# Side-chain choices in a nanobody against dihydroneopterin aldolase

The target was bacterial 7,8-dihydroneopterin aldolase, an enzyme of folate biosynthesis.

Target sequence: MDIIRISGIKSFGHHGALPEEKRLGQRFTVSVDLEIDTRPAAAADNLKLTVNYADVIREVEGQLTGKPVYLIETLAQQIAARILGTFMVVKAVTVEVNKPFAPVAAEFDSISVKIRRERV

Starting nanobody: QVQLQESGGGLVQAGGSLRLSCTTSGFTVSDYALSWFRQAPGEEREFVGRIFASGGDTRYADSVKGRFTISRDNAKNTFYLQMNSLKTEDTAVYYCAALSIETGRMYWGQGTQVTVSS

Residues are numbered sequentially along each chain, not by an antibody scheme. The target site centered on a helix running from Gln77 to Thr86. Around it lay Met88, a charged helical patch including Asp55 and Glu59, and the tail from Arg117 to Val120.

The nanobody's second complementarity-determining region (CDR2) met the charged patch and target Arg82, while CDR3 and several framework aromatics covered the central helix and its surroundings. All structures and binding changes described here were computed, not measured. Each step modified the baseline, meaning the best design up to that point.

## Step 1: Ile101Arg

The prediction for Ile101Arg was weaker binding. In CDR3, Ile101 had rested against target Gln78. Arginine is longer and charged, and may have fitted poorly there, but the variant had no reliable pose to confirm this.

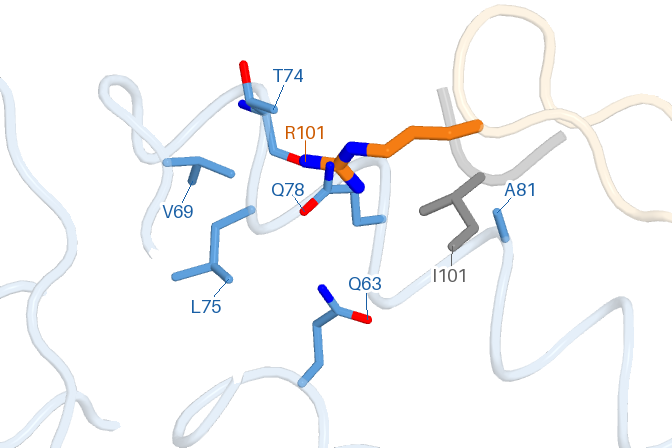
Ile101Arg laid onto the baseline pose near target Gln78 and Ala81, with the old side chain gray, the new one orange and target residues blue. Only one of the repeated predictions is pictured each time, with dashes for its possible hydrogen bonds; the text counts only contacts that most of the models share.

## Step 2: Phe52Ala + Gly104Glu

The Phe52Ala + Gly104Glu variant's predicted affinity decreased. Phe52 in CDR2 had packed against target Arg82, while Gly104 in CDR3 had only grazed target Gln77, Ala81 and Val120. The new pose was uncertain, and the lost ring, the added charge or both could have been responsible.

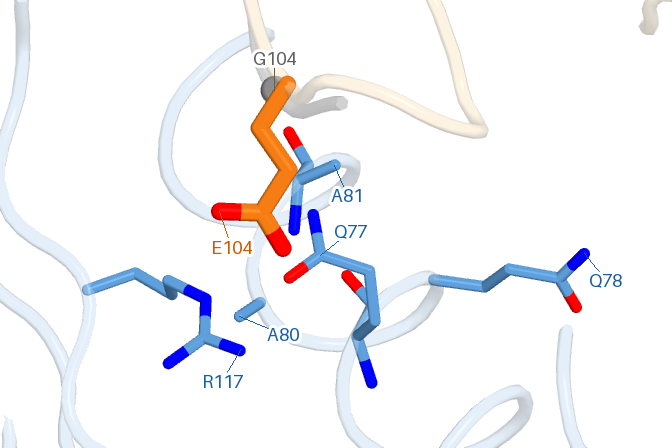
Gly104Glu laid onto the baseline pose near target Gln77, Ala81 and Arg117.

## Step 3: Thr103Tyr

Here Thr103Tyr lowered predicted binding. Thr103 in CDR3 had made only glancing contact with target Gln77, and the variant could not be placed confidently, so the contacts did not explain the loss.

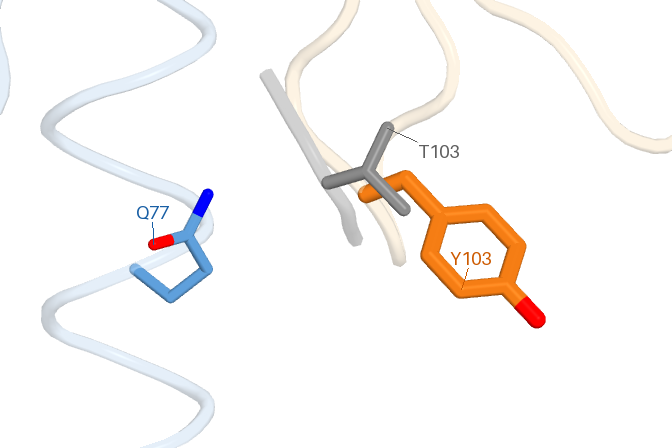
Thr103Tyr laid onto the baseline pose beside target Gln77.

## Step 4: Ala33Leu

With Ala33Leu, computed affinity went sharply up. Ala33 in CDR1 had made no consistent contact, whereas leucine reached target Gly85. Glycine has no side chain, so it can leave a hollow on a helix that a larger nonpolar group fills well.

CDR3 adjusted too. Met106 moved from target Gly85 to Arg119, and both Gly104 and Met106 formed backbone hydrogen bonds with target Val120. This variant became the baseline.

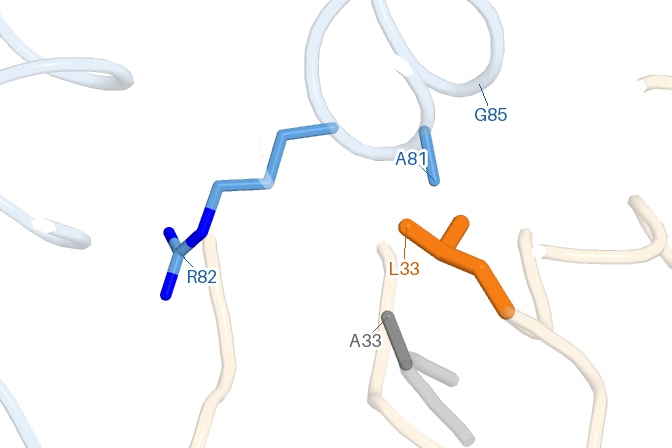
Ala33Leu beside target Ala81, Arg82 and Gly85.

## Step 5: Ile101Lys

The call on Ile101Lys was far weaker predicted binding. Isoleucine had by now packed against target Gln77, Gln78 and Ala81, of which lysine kept only Ala81. Both backbone bonds to target Val120 also disappeared, suggesting that Ile101 helped position the rest of its loop.

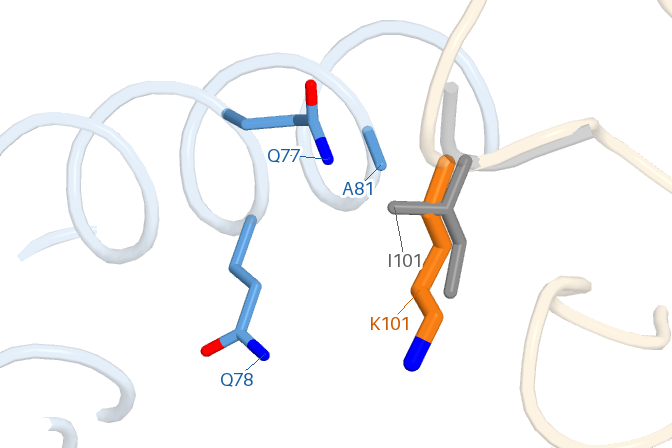
Ile101Lys beside target Gln77, Gln78 and Ala81.

## Step 6: Asp57Ser + Ile101Ala

The modelled affinity of Asp57Ser + Ile101Ala decreased greatly. The pair removed a CDR2 carboxylate that had formed a salt bridge with target Arg82, and shortened the side chain lying across the central helix. No dependable pose emerged, and the two effects could not be separated.

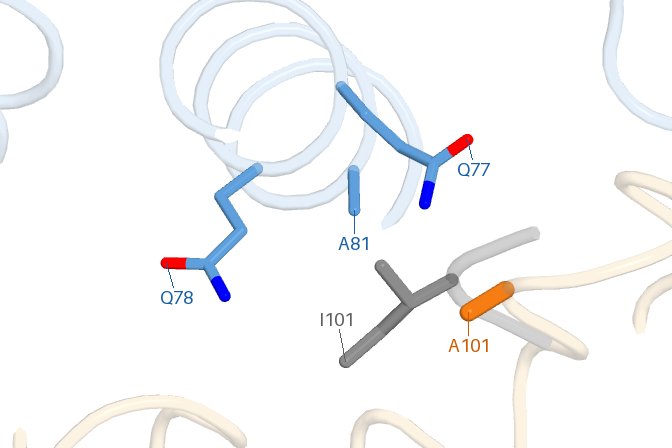
Ile101Ala laid onto the baseline pose near target Gln77, Gln78 and Ala81.

## Step 7: Ile101Leu

Here Ile101Leu greatly lowered predicted binding. Leucine left isoleucine's partners for target Arg82, while binder Met106 slipped back to target Gly85 and lost its hold on Arg119 and Val120. These two isomers differ only in branching, so shape probably mattered as well as hydrophobicity.

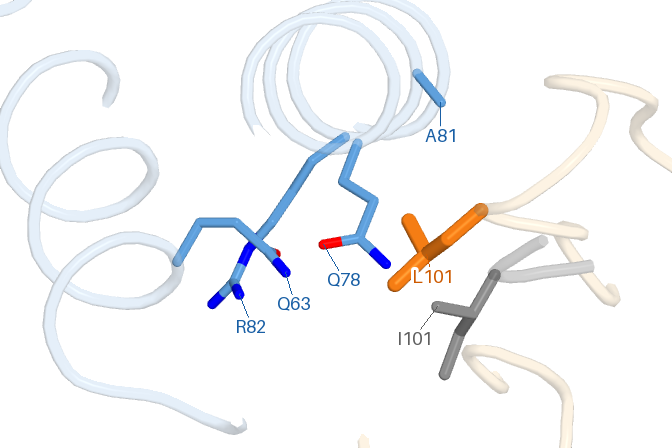
Ile101Leu near target Gln78, Ala81 and Arg82, with the old binder laid onto the new pose.

## Step 8: Arg105Glu

With Arg105Glu, computed affinity stayed about flat. Both side chains at this CDR3 position leaned on target Val120, a contact apparently indifferent to the sign of the charge. The baseline kept arginine.

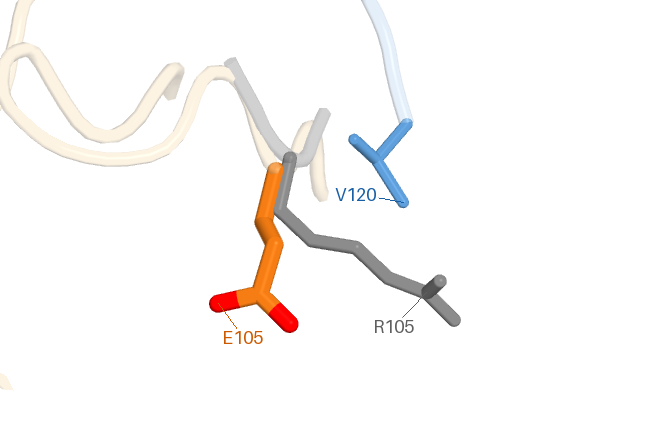
Arg105Glu beside target Val120.

## Step 9: Met106Asn

Met106Asn was predicted to bind far worse. Methionine had nestled against target Met88 and Arg119, with its backbone bonded to Val120. Short, polar asparagine probably could not replace that packing, although its own pose was unresolved.

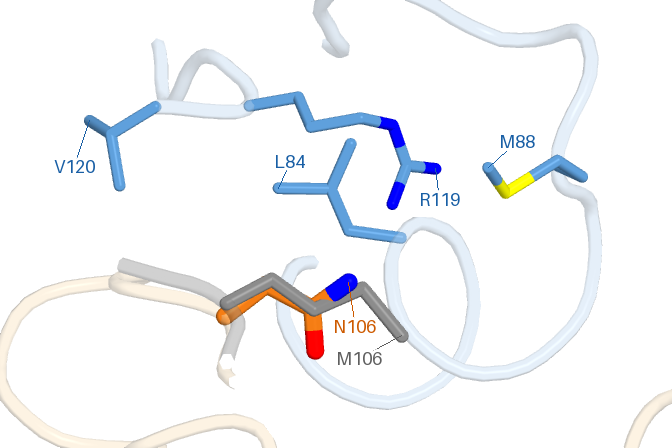
Met106Asn near target Met88, Arg119 and Val120.

## Step 10: Leu99Trp

The Leu99Trp variant's predicted affinity fell steeply. At this CDR3 position, tryptophan kept leucine's contacts with target Ala81 and Leu84 and added Arg119. Binder Ile101 gained a backbone hydrogen bond to target Gln77, but binder Met106 lost its bond to target Val120. The bulky ring may have crowded the loop, a reminder that added contacts need not mean a better fit.

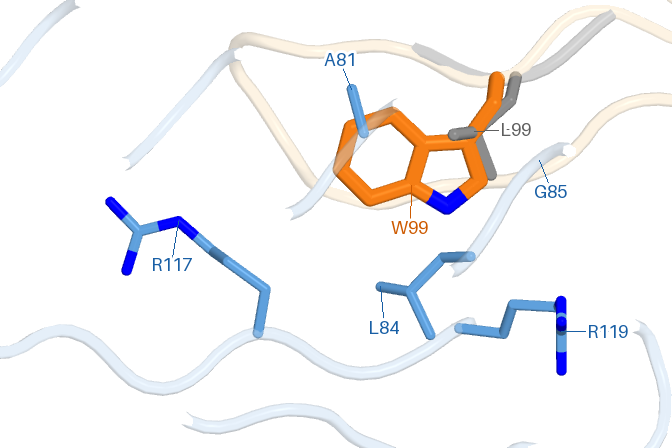
Leu99Trp near target Ala81, Leu84 and Arg119.

## Step 11: Leu33Phe + Ser35Arg

Here Leu33Phe + Ser35Arg sharply lowered modelled binding. In CDR1, Leu33 had covered target Gly85 and Ser35 had just brushed it. Enlarging both may have overfilled the space, but there was no trustworthy pose, and neither substitution was tested alone.

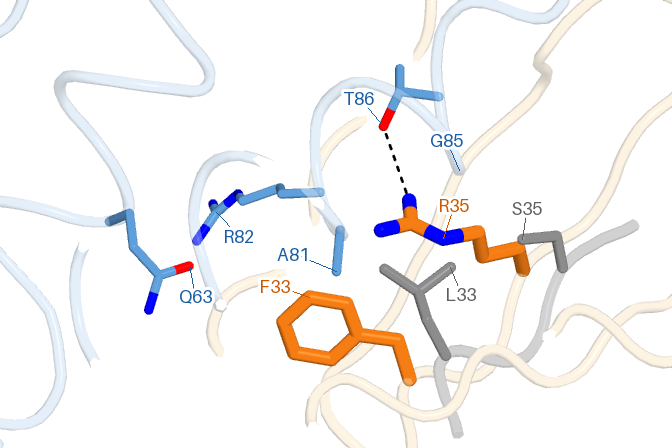
Leu33Phe + Ser35Arg near target Arg82, Gly85 and Thr86.

## Step 12: Asp57Ser + Ile101Leu

With Asp57Ser + Ile101Leu, computed affinity went down. Ser57 found no steady partner in place of the salt bridge, and Leu101 touched target Gln78 and Arg82. The pose shifted, moving binder Leu99 from target Ala81 and Leu84 to Gly85 and breaking the bond between binder Gly104 and target Val120. The loss was smaller than with Ile101Leu alone, suggesting that serine was not its cause.

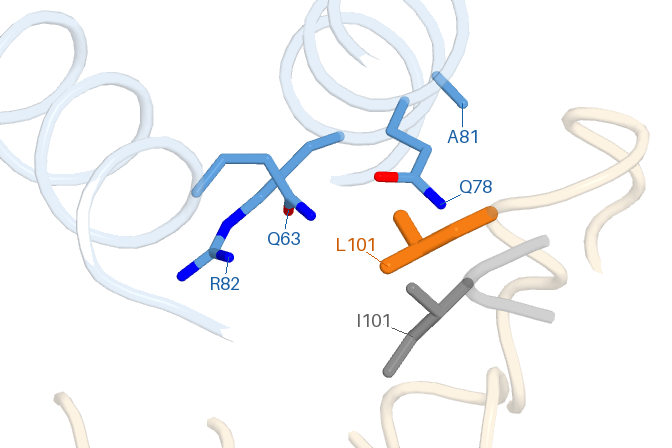
Ile101Leu near target Gln78 and Arg82, with the old binder laid onto the new pose.

## Step 13: Glu102Ala

The call on Glu102Ala was no real difference in predicted binding. Glu102 in CDR3 had only skimmed target Gln77 and Arg117, and alanine bonded to Arg117 through its backbone. The glutamate side chain seemed to contribute little, though it stayed in the baseline.

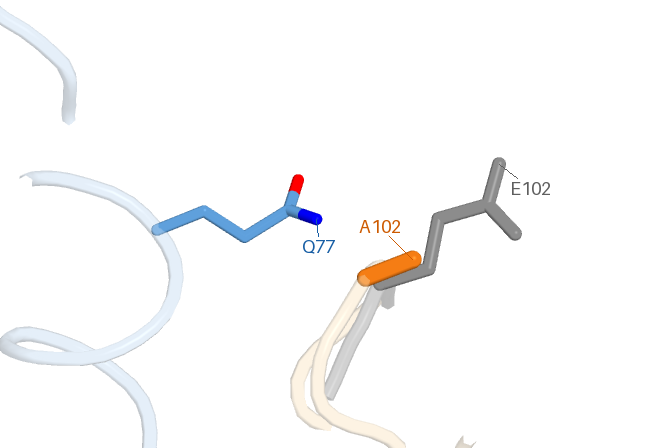
Glu102Ala beside target Gln77.

## Step 14: Ala53Gly + Asp57Ser

The Ala53Gly + Asp57Ser variant's predicted affinity increased. Binder position 53 made no lasting contact in either form, while Ser57 replaced the salt bridge to target Arg82 with a hydrogen bond.

These contacts did not readily explain the gain. Glycine may have relaxed CDR2, or neutral serine may have cost less to withdraw from water. Neither substitution could be credited alone, and both entered the baseline.

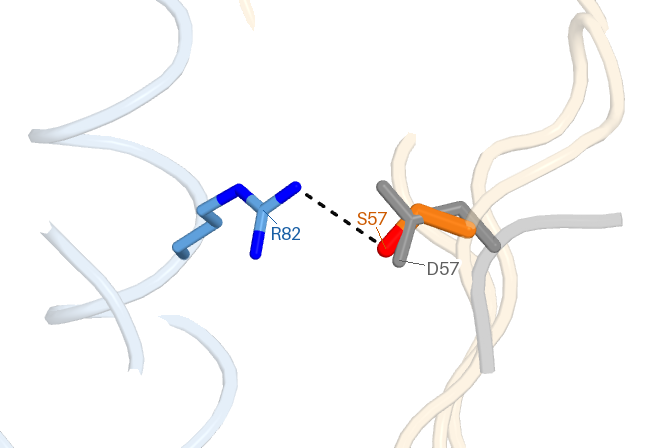
Asp57Ser beside target Arg82.

## Step 15: Gly104Phe

Here Gly104Phe raised predicted binding. Phenylalanine kept glycine's backbone bond to target Val120 and added packing against Gln77, Ala80, Ala81, Leu84 and Arg117. The ring probably filled a largely nonpolar gap between the helix and the tail.

The backbones of binder Ile101 and Glu102 also bonded to target Gln77. These gains apparently outweighed the loss of Ile101's packing on that residue and of two hydrogen bonds, from Glu102 to target Arg117 and from Met106 to target Val120. Phe104 was carried forward.

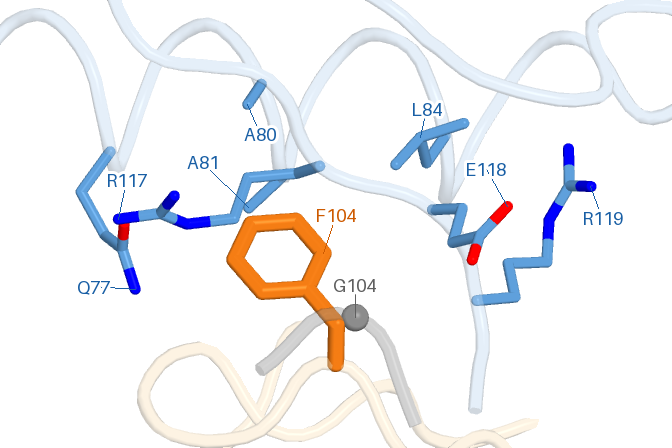
Gly104Phe among target Gln77, Ala80, Ala81, Leu84 and Arg117.

## Step 16: Ile101Glu + Phe104Tyr

With Ile101Glu + Phe104Tyr, computed affinity went down. Tyrosine preserved the ring's contacts and added a hydrogen bond to the backbone of target Gln77. Glu101, however, lost isoleucine's packing on target Ala81 and its backbone bond to Gln77. Glutamate was the likelier cause, given the earlier results at that position, but the pairing left this unproven.

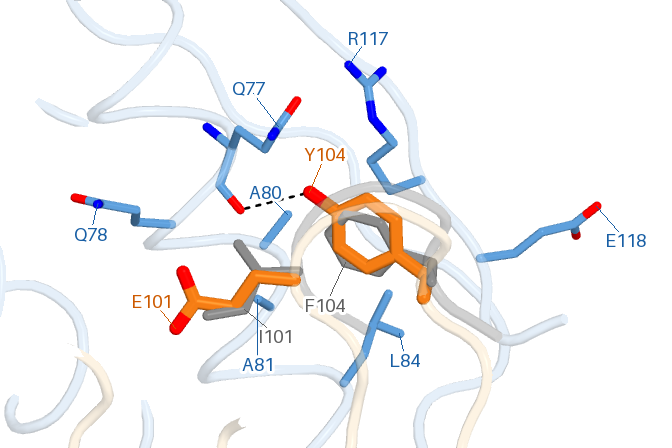
Ile101Glu + Phe104Tyr near target Gln77, Ala81, Leu84 and Arg117.

## Step 17: Leu33Asp

Leu33Asp was predicted to bind worse. Aspartate left target Gly85 and formed a salt bridge with Arg82, and another bridge appeared between binder Asp62 and target Arg58. Meanwhile, binder Leu99 lost target Leu84, and binder Ile101 lost target Ala81. The new charge pairs apparently did not repay the lost nonpolar packing.

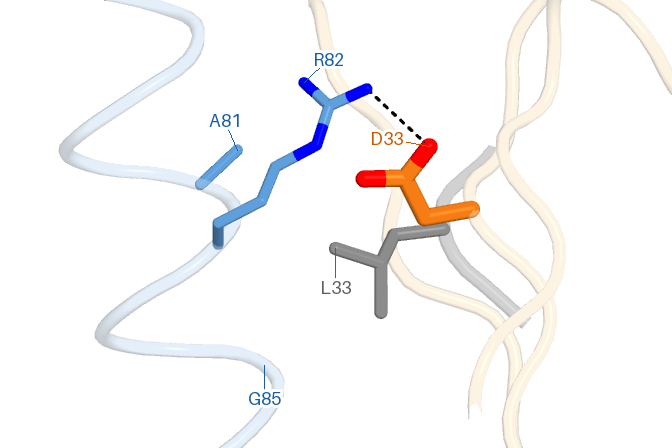
Leu33Asp beside target Ala81, Arg82 and Gly85.

## What the target wants from a binder

The best design came from step 15 and carried Ala33Leu + Ala53Gly + Asp57Ser + Gly104Phe. Its interface was modelled with confidence, and its predicted binding was far better than that of the starting nanobody.

Final sequence: QVQLQESGGGLVQAGGSLRLSCTTSGFTVSDYLLSWFRQAPGEEREFVGRIFGSGGSTRYADSVKGRFTISRDNAKNTFYLQMNSLKTEDTAVYYCAALSIETFRMYWGQGTQVTVSS

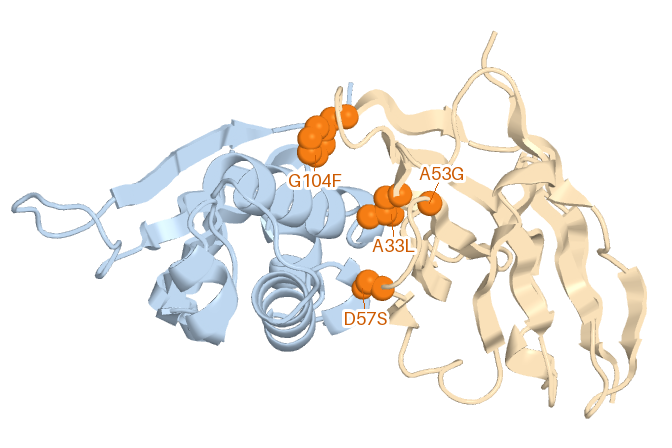
The final complex, with the target pale blue, the binder pale orange and side chains that differ from the start as orange spheres.

The predictions favored closely fitted nonpolar side chains along the target's central helix and tail. On the binder, that meant leucine at 33 over target Gly85, leucine at 99, isoleucine specifically at 101, phenylalanine at 104 and methionine at 106. In CDR2 they favored Gly53 together with Ser57, which met target Arg82 without a salt bridge. Binder positions 102 and 105 each tolerated the one alternative tried.

Other contacts persisted but were never tested individually. Binder Arg50 and Arg59 paired with the target's acidic patch, Phe52 lay against target Arg82, and framework Phe37, Phe47 and Trp108 covered target Thr86 and Met88.

The predictions disfavored charge or altered branching at binder position 101, aspartate at 33, asparagine at 106, and large side chains such as tryptophan at 99, tyrosine at 103, or phenylalanine at 33 paired with arginine at 35. Added bulk seemed to help only where the target left room for it.